# A helical minibinder against a dTTP/UTP pyrophosphatase

The surface covered by the binder, on a dTTP/UTP pyrophosphatase from Gammaproteobacteria, ran from a short strand across the start of a helix to a loop carrying both acidic and basic side chains. Two helices of the 65-residue minibinder lay against it. All structures and binding outcomes described here were computed, and none was measured in an experiment.

Target sequence: MDFILASASPRRAELLCQLGLSFKIHAADIDETLNTHEKALDYVLRMARTKGQVVSEHYPPEAVVIAADTVVCLEQTIMGKPKNQSDSESMLTQLSSQTHNVHTALVVIYQNDLRHCICSSEVTFRALTPLEIERYWQTGEPIDKAGSYAIQGQAARFIQHLTGSYSGVMGLPLYELDQLLKPVLMAAENK

Starting binder sequence: MSEEAKERVERIMGQYKKVLEQIFKQGNEELFEKLKEKAKKQSGNEELFEEYFKKFLEYLKEKYQ

In silico complex, binder last:
């Protein structure tokens, strides 16, 4: 079985390694622009589907393509990757003392059949001071992270409560991936 | 100060080493450079990053070439 991870994210690669799979990394550049009035769940699924479909075109149907996309939402506001320090501090100030949603869409493509799910989690931040928000930027961790934080890193001490999937918040929900891969692995065994 | 910069560079590079090694083995030079540049920007000190990265690249070349 040839597994293709349609992402260059170090976090997603590390997570996929935890399943004991050998895989190839093939990231494609796609237009990640949010459509006007697009809902977060529609957006995250569209991104994951597009990433998977674009990459799958480069492989035979027997390859298993795994794609994902993650969004951080406070109410109806989607928080992307910070553009700069000021943007990061604004995001974290808004997330302070709030419960926000993290949605990760997961796509598996095999034999031109696309399976998907959306893993939704709630993350509650304690109150954050301006000083600790500033210091967090200096670590480099917020850069290139939706919502300007990483649950598996130094921001772990900001998180008061998590309801949902830790791997889902990190960007690749391993329980859901295992469930989507079961029928693929059974079919491939052909026996 | 300088020690903090060194620690950040080492931490950021460490987060990327496994995926960069996989991509190096795959021979995808374009993706390798793209991910290296992303890590370099996150490191906060591009000159120091390049210095440390040179050693990592030498390791990869000895191991896979």
């Amino acid at each position: 079985m040839d597994f293709i991870l349609a992402s260059a994210s170090p976090r997603r690669a590390e997570l996929l390694c935890q399943l004991g799979l050998s895989f190839k990394i093939h990231a494609a550049d796609i237009d990640e622009t949010l459509n006007t009035h697009e809902k977060a769940l529609d957006y995250v699924l569209r991104m994951a589907r597009t990433k998977g479909q674009v990459v799958s075109e480069h492989y035979p149907p027997e390859a298993v393509v795994i794609a994902a996309d993650t969004v951080v939402c406070l109410e109806q506001t989607i928080m992307g990757k910070p553009k700069n320090q000021s943007d990061s501090e604004s995001m974290l100030t808004q997330l302070s003392s709030q419960t926000h949603n993290v949605h990760t869409a997961l796509v598996v493509i095999y034999q031109n059949d696309l399976r998907h799910c959306i893993c939704s989690s709630e993350v509650t931040f304690r109150a954050l001071t301006p000083l600790e928000i500033e210091r967090y930027w200096q670590t480099g961790e917020p850069i290139d992270k939706a919502g300007s934080y990483a649950i598996q890193g130094q921001a772990a001490r900001f998180i008061q409560h998590l309801t949902g999937s830790y791997s889902g918040v990190m960007g690749l929900p391993l329980y859901e991936l295992d469930q989507l891969l079961k029928p693929v692995l059974m079919a491939a065994e052909n026996k | 100060m300088s020690e903090e910069a060194k620690e950040r560079v080492e931490r950021i590079m460490g987060q990327y080493k496994k995926v960069l090694e996989q991509i190096f083995k795959q021979g995808n030079e374009e993706l390798f450079e793209k991910l290296k540049e992303k890590a370099k920007k996150q490191s906060g000190n591009e000159e120091l990053f390049e210095e440390y990265f040179k050693k990592f690249l030498e390791y990869l070349k000895e191991k896979y070439q």

From the binder's first helix, Arg8 and Arg11 hydrogen-bonded to the target backbone at Gln138 and Thr139, Tyr16 and Val19 rested on target Pro10, and Gln22, Ile23 and Gln26 gathered around target Ile25. From the second, Lys34 and Lys38 formed salt bridges with target Asp29 and Asp144.

Each round changed binder residues in the best design so far, called the reference, and was judged against it.

## Round 1: arginine 11 to lysine, glutamine 26 to histidine

The predicted affinity of this variant came out far behind the reference, and the model could not place it reliably on the target. Both original residues, on the first helix, had hydrogen-bonded to target backbone: Arg11 at Thr139 and Gln26 at Ile25. Lysine and histidine may have lacked the reach or geometry for those bonds, but their effects could not be separated.

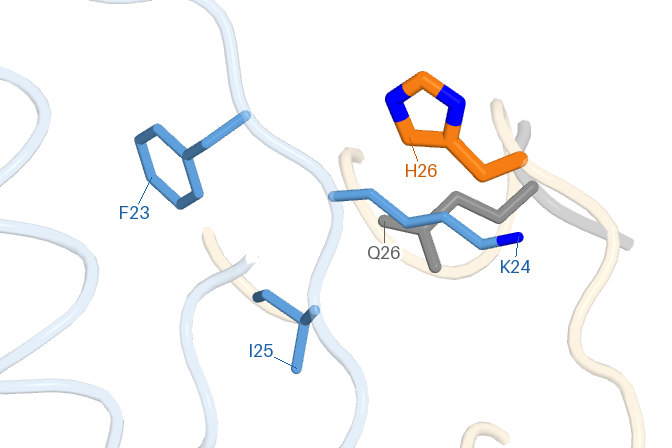
Glutamine 26 to histidine near target Phe23, Lys24 and Ile25, with the old side chain gray, the new one orange and target residues blue. These views use one predicted model apiece and draw its polar contacts as dashes; some don't hold up in repeat predictions, and the text doesn't count them.

## Round 2: isoleucine 23 to valine, glutamine 26 to alanine

Binding was expected to be much weaker than the reference's, again without a dependable bound structure. Both original side chains had leaned on target Ile25, and Gln26 also on Lys24. Shortening them presumably uncovered that patch, and alanine cannot supply glutamine's side-chain hydrogen bond.

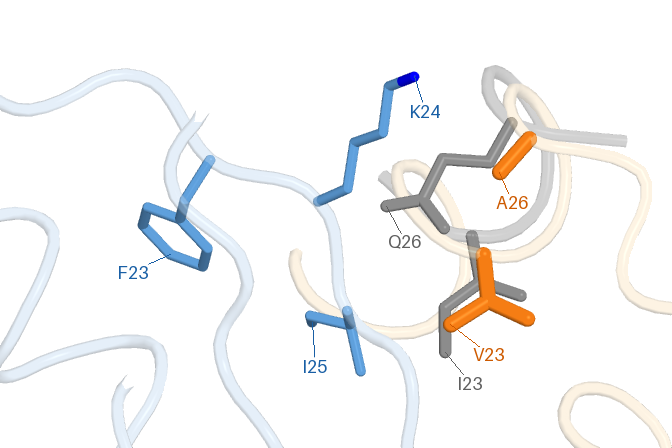
Glutamine 26 to alanine and isoleucine 23 to valine, beside target Phe23, Lys24 and Ile25.

## Round 3: valine 19 to leucine

This change seemed to hurt predicted binding. Val19, on the first helix, had fitted among target Pro10, Ala13 and Ile25, whereas leucine missed Ala13. Binder Gln22 also lost its packing against target Phe23, although binder Arg8 gained contact with Gly140. The site apparently suited a compact side chain better than a longer one.

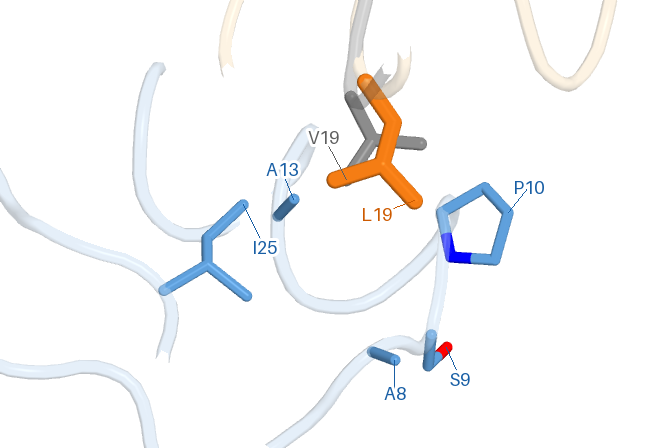
Valine 19 to leucine among target Pro10, Ala13 and Ile25.

## Round 4: glutamine 22 to glutamate

Introducing glutamate was predicted to weaken binding. Gln22 had lain against target Phe23 and Ile25 and hydrogen-bonded to the Phe23 backbone, while Glu22 only grazed them. A carboxylate cannot donate a hydrogen bond and is costly to strip of water, so it was probably a poor match for this nonpolar patch.

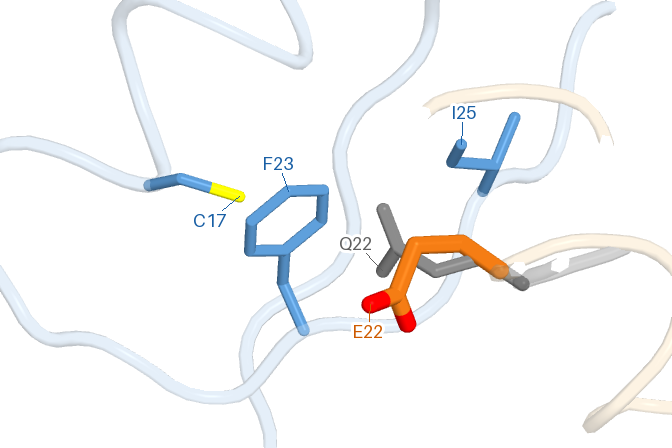
Glutamine 22 to glutamate near target Cys17, Phe23 and Ile25.

## Round 5: arginine 11 to glutamate, leucine 35 to glutamate

Computed binding worsened with this pair. Glu11 made no lasting contact where arginine had bonded to the target's Thr139 backbone. On the second helix, Glu35 still met target Ala8, but set a charge against a methyl group, and binder Lys38 stopped packing against target Asp144. Either change could have been responsible.

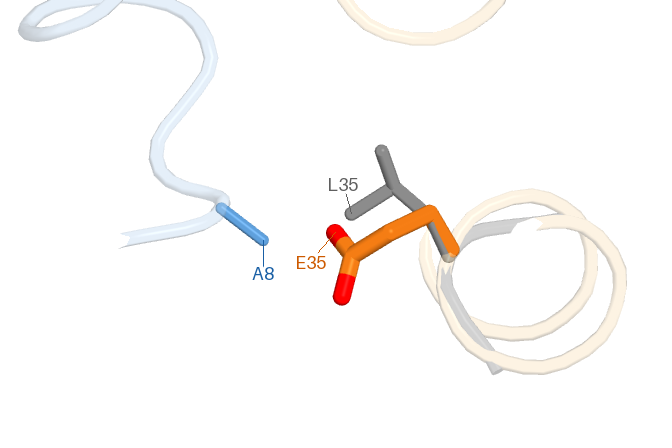
Leucine 35 to glutamate beside target Ala8.

## Round 6: leucine 31 to glutamine, leucine 35 to tryptophan

By the model's reckoning, this variant was a far weaker binder than the reference. On the second helix, Gln31 hydrogen-bonded to the target's Ile25 backbone, which leucine had hardly approached, and Trp35 spread from target Ala8 onto Ser9, Pro10 and Ile25.

Despite these and other gains, binder Lys34 lost its salt bridge to Asp29, Lys38 its packing on Asp144, and Gln22 its contact with Ile25. The pair may have shifted the helices out of position.

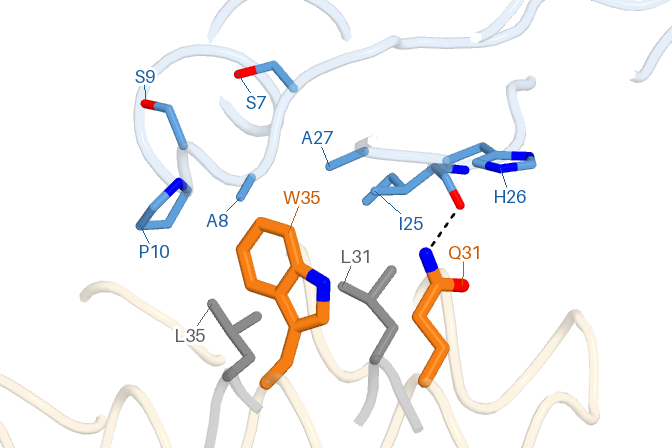
Leucine 35 to tryptophan and leucine 31 to glutamine, near target Ala8, Ser9, Pro10 and Ile25.

## Round 7: arginine 8 to histidine

Predicted affinity fell far behind the reference, and no trustworthy binding arrangement emerged. Arg8, early in the first helix, had bonded to the backbone of target Gln138 and lain along Thr139. Histidine, shorter and mostly neutral, probably could not reach as far. As a lone change, it pointed to Arg8 as an anchor.

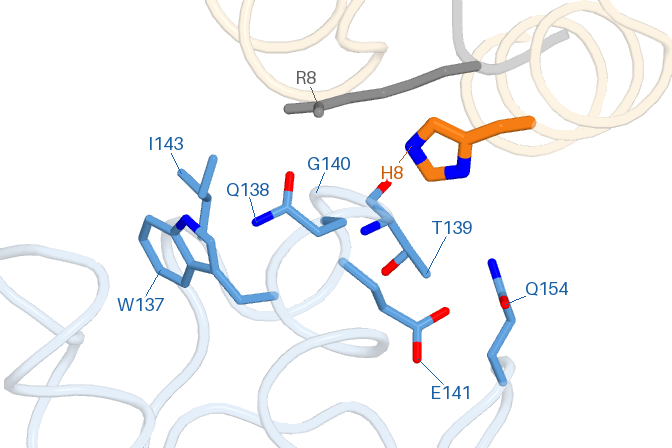
Arginine 8 to histidine near target Gln138, Thr139 and Gly140.

## Round 8: leucine 31 to tyrosine, glutamine 42 to methionine

This variant was expected to bind more weakly than the reference. Tyr31 settled against target Ala27, which leucine had only brushed, and Met42, also on the second helix, added target Asp144 to glutamine's contact with Ile143. The first helix gained packing too, but binder Gln22 lost its hydrogen bond to target Phe23. The contacts did not clearly explain the decline.

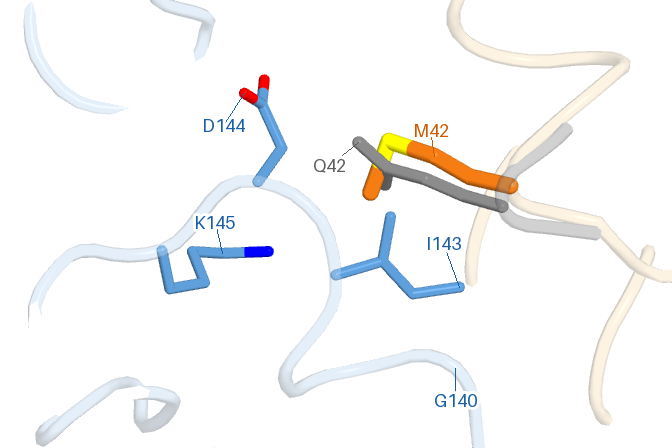
Glutamine 42 to methionine beside target Ile143 and Asp144.

## Round 9: leucine 31 to alanine, lysine 38 to aspartate

These changes appeared to hurt modelled binding badly. Lys38 had formed a salt bridge with target Asp144, whereas Asp38 put one negative charge beside another. Ala31 gave up leucine's faint contacts, and binder Gln22 again lost its hydrogen bond. Repulsion was the likelier cause, though the charge reversal was not tested alone.

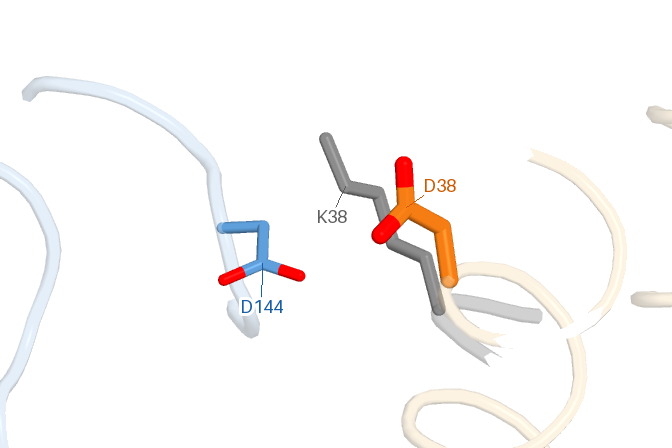
Lysine 38 to aspartate next to target Asp144.

## Round 10: glutamine 15 to phenylalanine, lysine 34 to histidine

Adding these changes was predicted to make binding far weaker, and the variant's placement was uncertain. Gln15, on the first helix, had only skimmed target Pro10, while Lys34 had paired with target Asp29. A bulky ring at 15 or a weakened charge pairing at 34 could each have contributed.

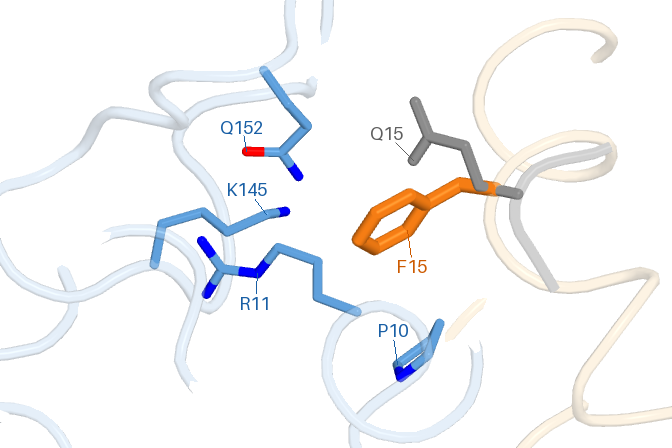
Glutamine 15 to phenylalanine near target Pro10, Arg11, Lys145 and Gln152.

## Round 11: glutamine 15 to glutamate

Predicted binding improved, and this variant became the reference. Where glutamine had been almost idle, Glu15 formed a salt bridge with target Lys145, which apparently outweighed the nearby like charge of target Glu141.

Binder Ile12 now met target Gly140, and binder Arg11 exchanged its Thr139 hydrogen bond for packing against Gln154. Binder Gln22 lost its bond to Phe23, so neither hydrogen bond seemed indispensable.

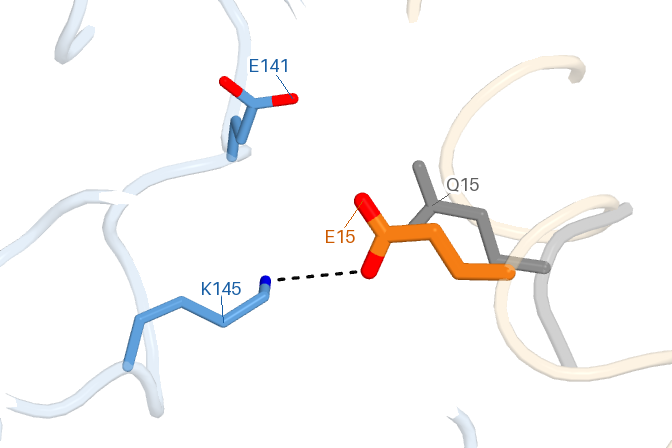
Glutamine 15 to glutamate near target Glu141 and Lys145.

## Round 12: arginine 11 to glutamate, lysine 34 to isoleucine

The model rated this variant a much weaker binder than the new reference and found no convincing way to seat it. Arg11 had rested on target Gln154, and isoleucine could not replace Lys34's salt bridge to target Asp29. Removing both positive charges while adding a negative one plausibly disfavored a surface with several acidic residues.

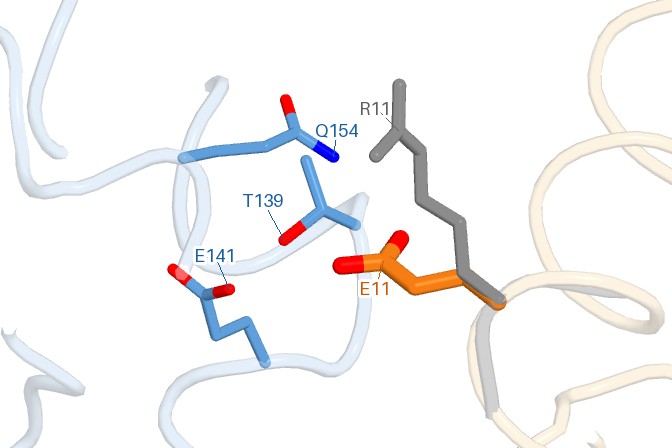
Arginine 11 to glutamate near target Thr139, Glu141 and Gln154, with the variant laid onto the reference's pose.

## Round 13: lysine 18 to valine

The computed affinity came out ahead, and valine was carried forward with Glu15. Lys18, on the first helix, had made no persistent contact, whereas Val18 nestled against target Glu14. Although glutamate is acidic, its carbon stem offers nonpolar surface, which a short, branched side chain probably covered better than a mobile lysine.

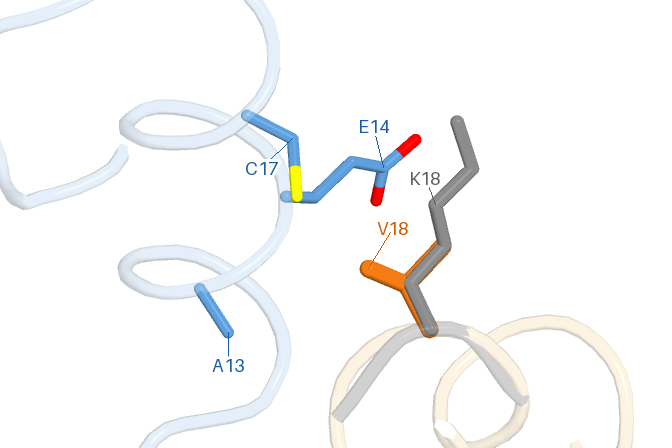
Lysine 18 to valine beside target Ala13, Glu14 and Cys17.

## Round 14: glutamine 22 to valine, isoleucine 23 to leucine

Binding was expected to be stronger than the reference's, and both changes were kept. Val22 retained contact with target Phe23 and Ile25, Leu23 stayed on Ile25, and binder Leu31 came to rest on target Ala8. With Gln22's hydrogen bond already gone, a nonpolar replacement may have suited this patch better, consistent with glutamate's earlier decline. Neither change could be credited alone.

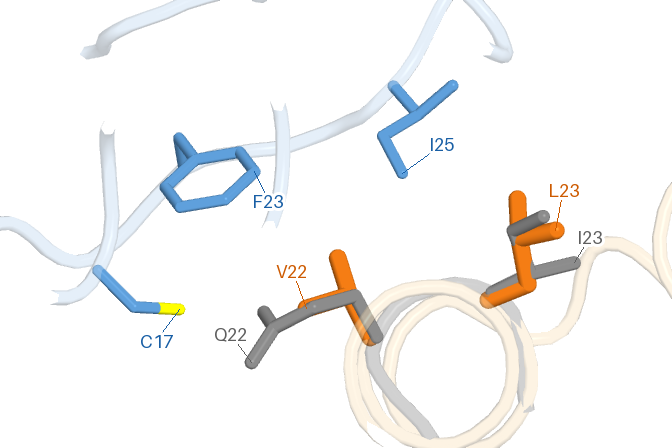
Glutamine 22 to valine and isoleucine 23 to leucine, near target Cys17, Phe23 and Ile25.

## Round 15: lysine 41 to arginine

This change seemed to matter little for predicted binding and was not kept. Neither side chain at this second-helix position engaged the target consistently, and the charge stayed the same.

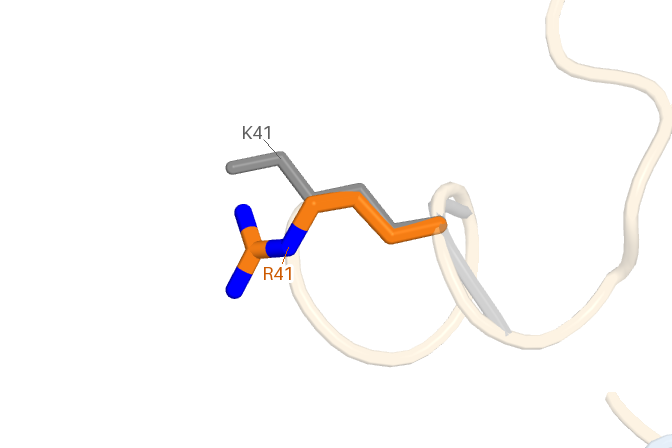
Lysine 41 to arginine, with no target residue close enough to be drawn.

## Round 16: asparagine 28 to leucine

Introducing leucine was predicted to weaken binding greatly, leaving no reliable model of the complex. Asn28, in the loop between the two binding helices, had scarcely touched target Ile25, so contacts did not explain the result. Asparagine often stabilizes turns and helix starts, and leucine may have disturbed such a role.

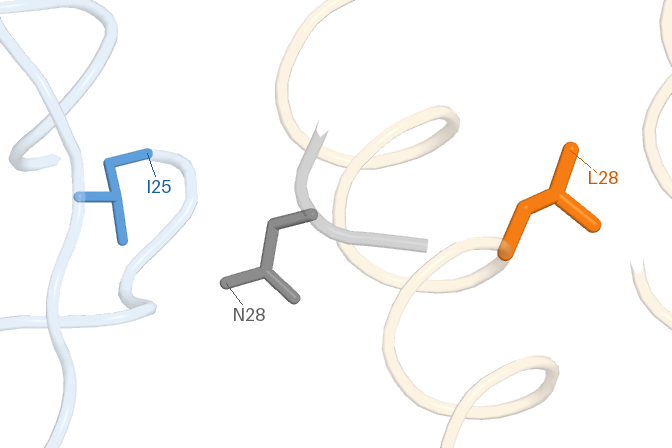
Asparagine 28 to leucine near target Ile25, with the variant laid onto the reference's pose.

## The final design and what the target favors

The best design, from round 14, combined glutamine 15 to glutamate, lysine 18 to valine, glutamine 22 to valine and isoleucine 23 to leucine. It was predicted to bind far better than the start, with a confidently modelled interface.

Final binder sequence: MSEEAKERVERIMGEYKVVLEVLFKQGNEELFEKLKEKAKKQSGNEELFEEYFKKFLEYLKEKYQ

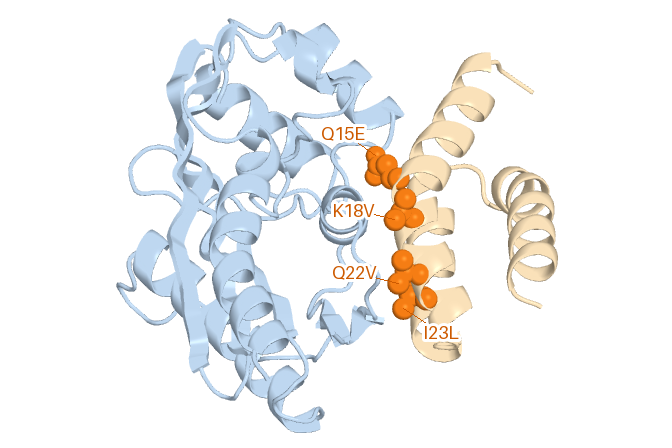
The whole final complex, with the target pale blue, the binder pale orange and side chains that differ from the start as orange spheres.

The predictions favored a nonpolar center of modestly sized side chains. Binder Val18 covered target Glu14 and Cys17, Tyr16 and Val19 covered Pro10, Val22 and Leu23 covered Ile25, and Leu31 and Leu35 covered Ala8.

Around this center they favored well-placed polar groups: binder Arg8 bonding to the target's Gln138 backbone, Glu15 pairing with Lys145, and Lys38 pairing with Asp144 despite nearby target Lys81. Binder Arg11, Gln26 and Gln42 added hydrogen bonds to target Gln154, Ile25, and Gly140 and Ile143, respectively. The case for keeping those residues, and both lysines at 34 and 38, rested on paired changes, and Lys34's salt bridge was not among the final contacts.

The predictions argued against histidine at binder position 8, a longer side chain at 19, an acid at 22 and leucine in the loop at 28. Less directly, they disfavored acids at 11, 35 and 38, and bulky rings on the second helix, even where these added contacts.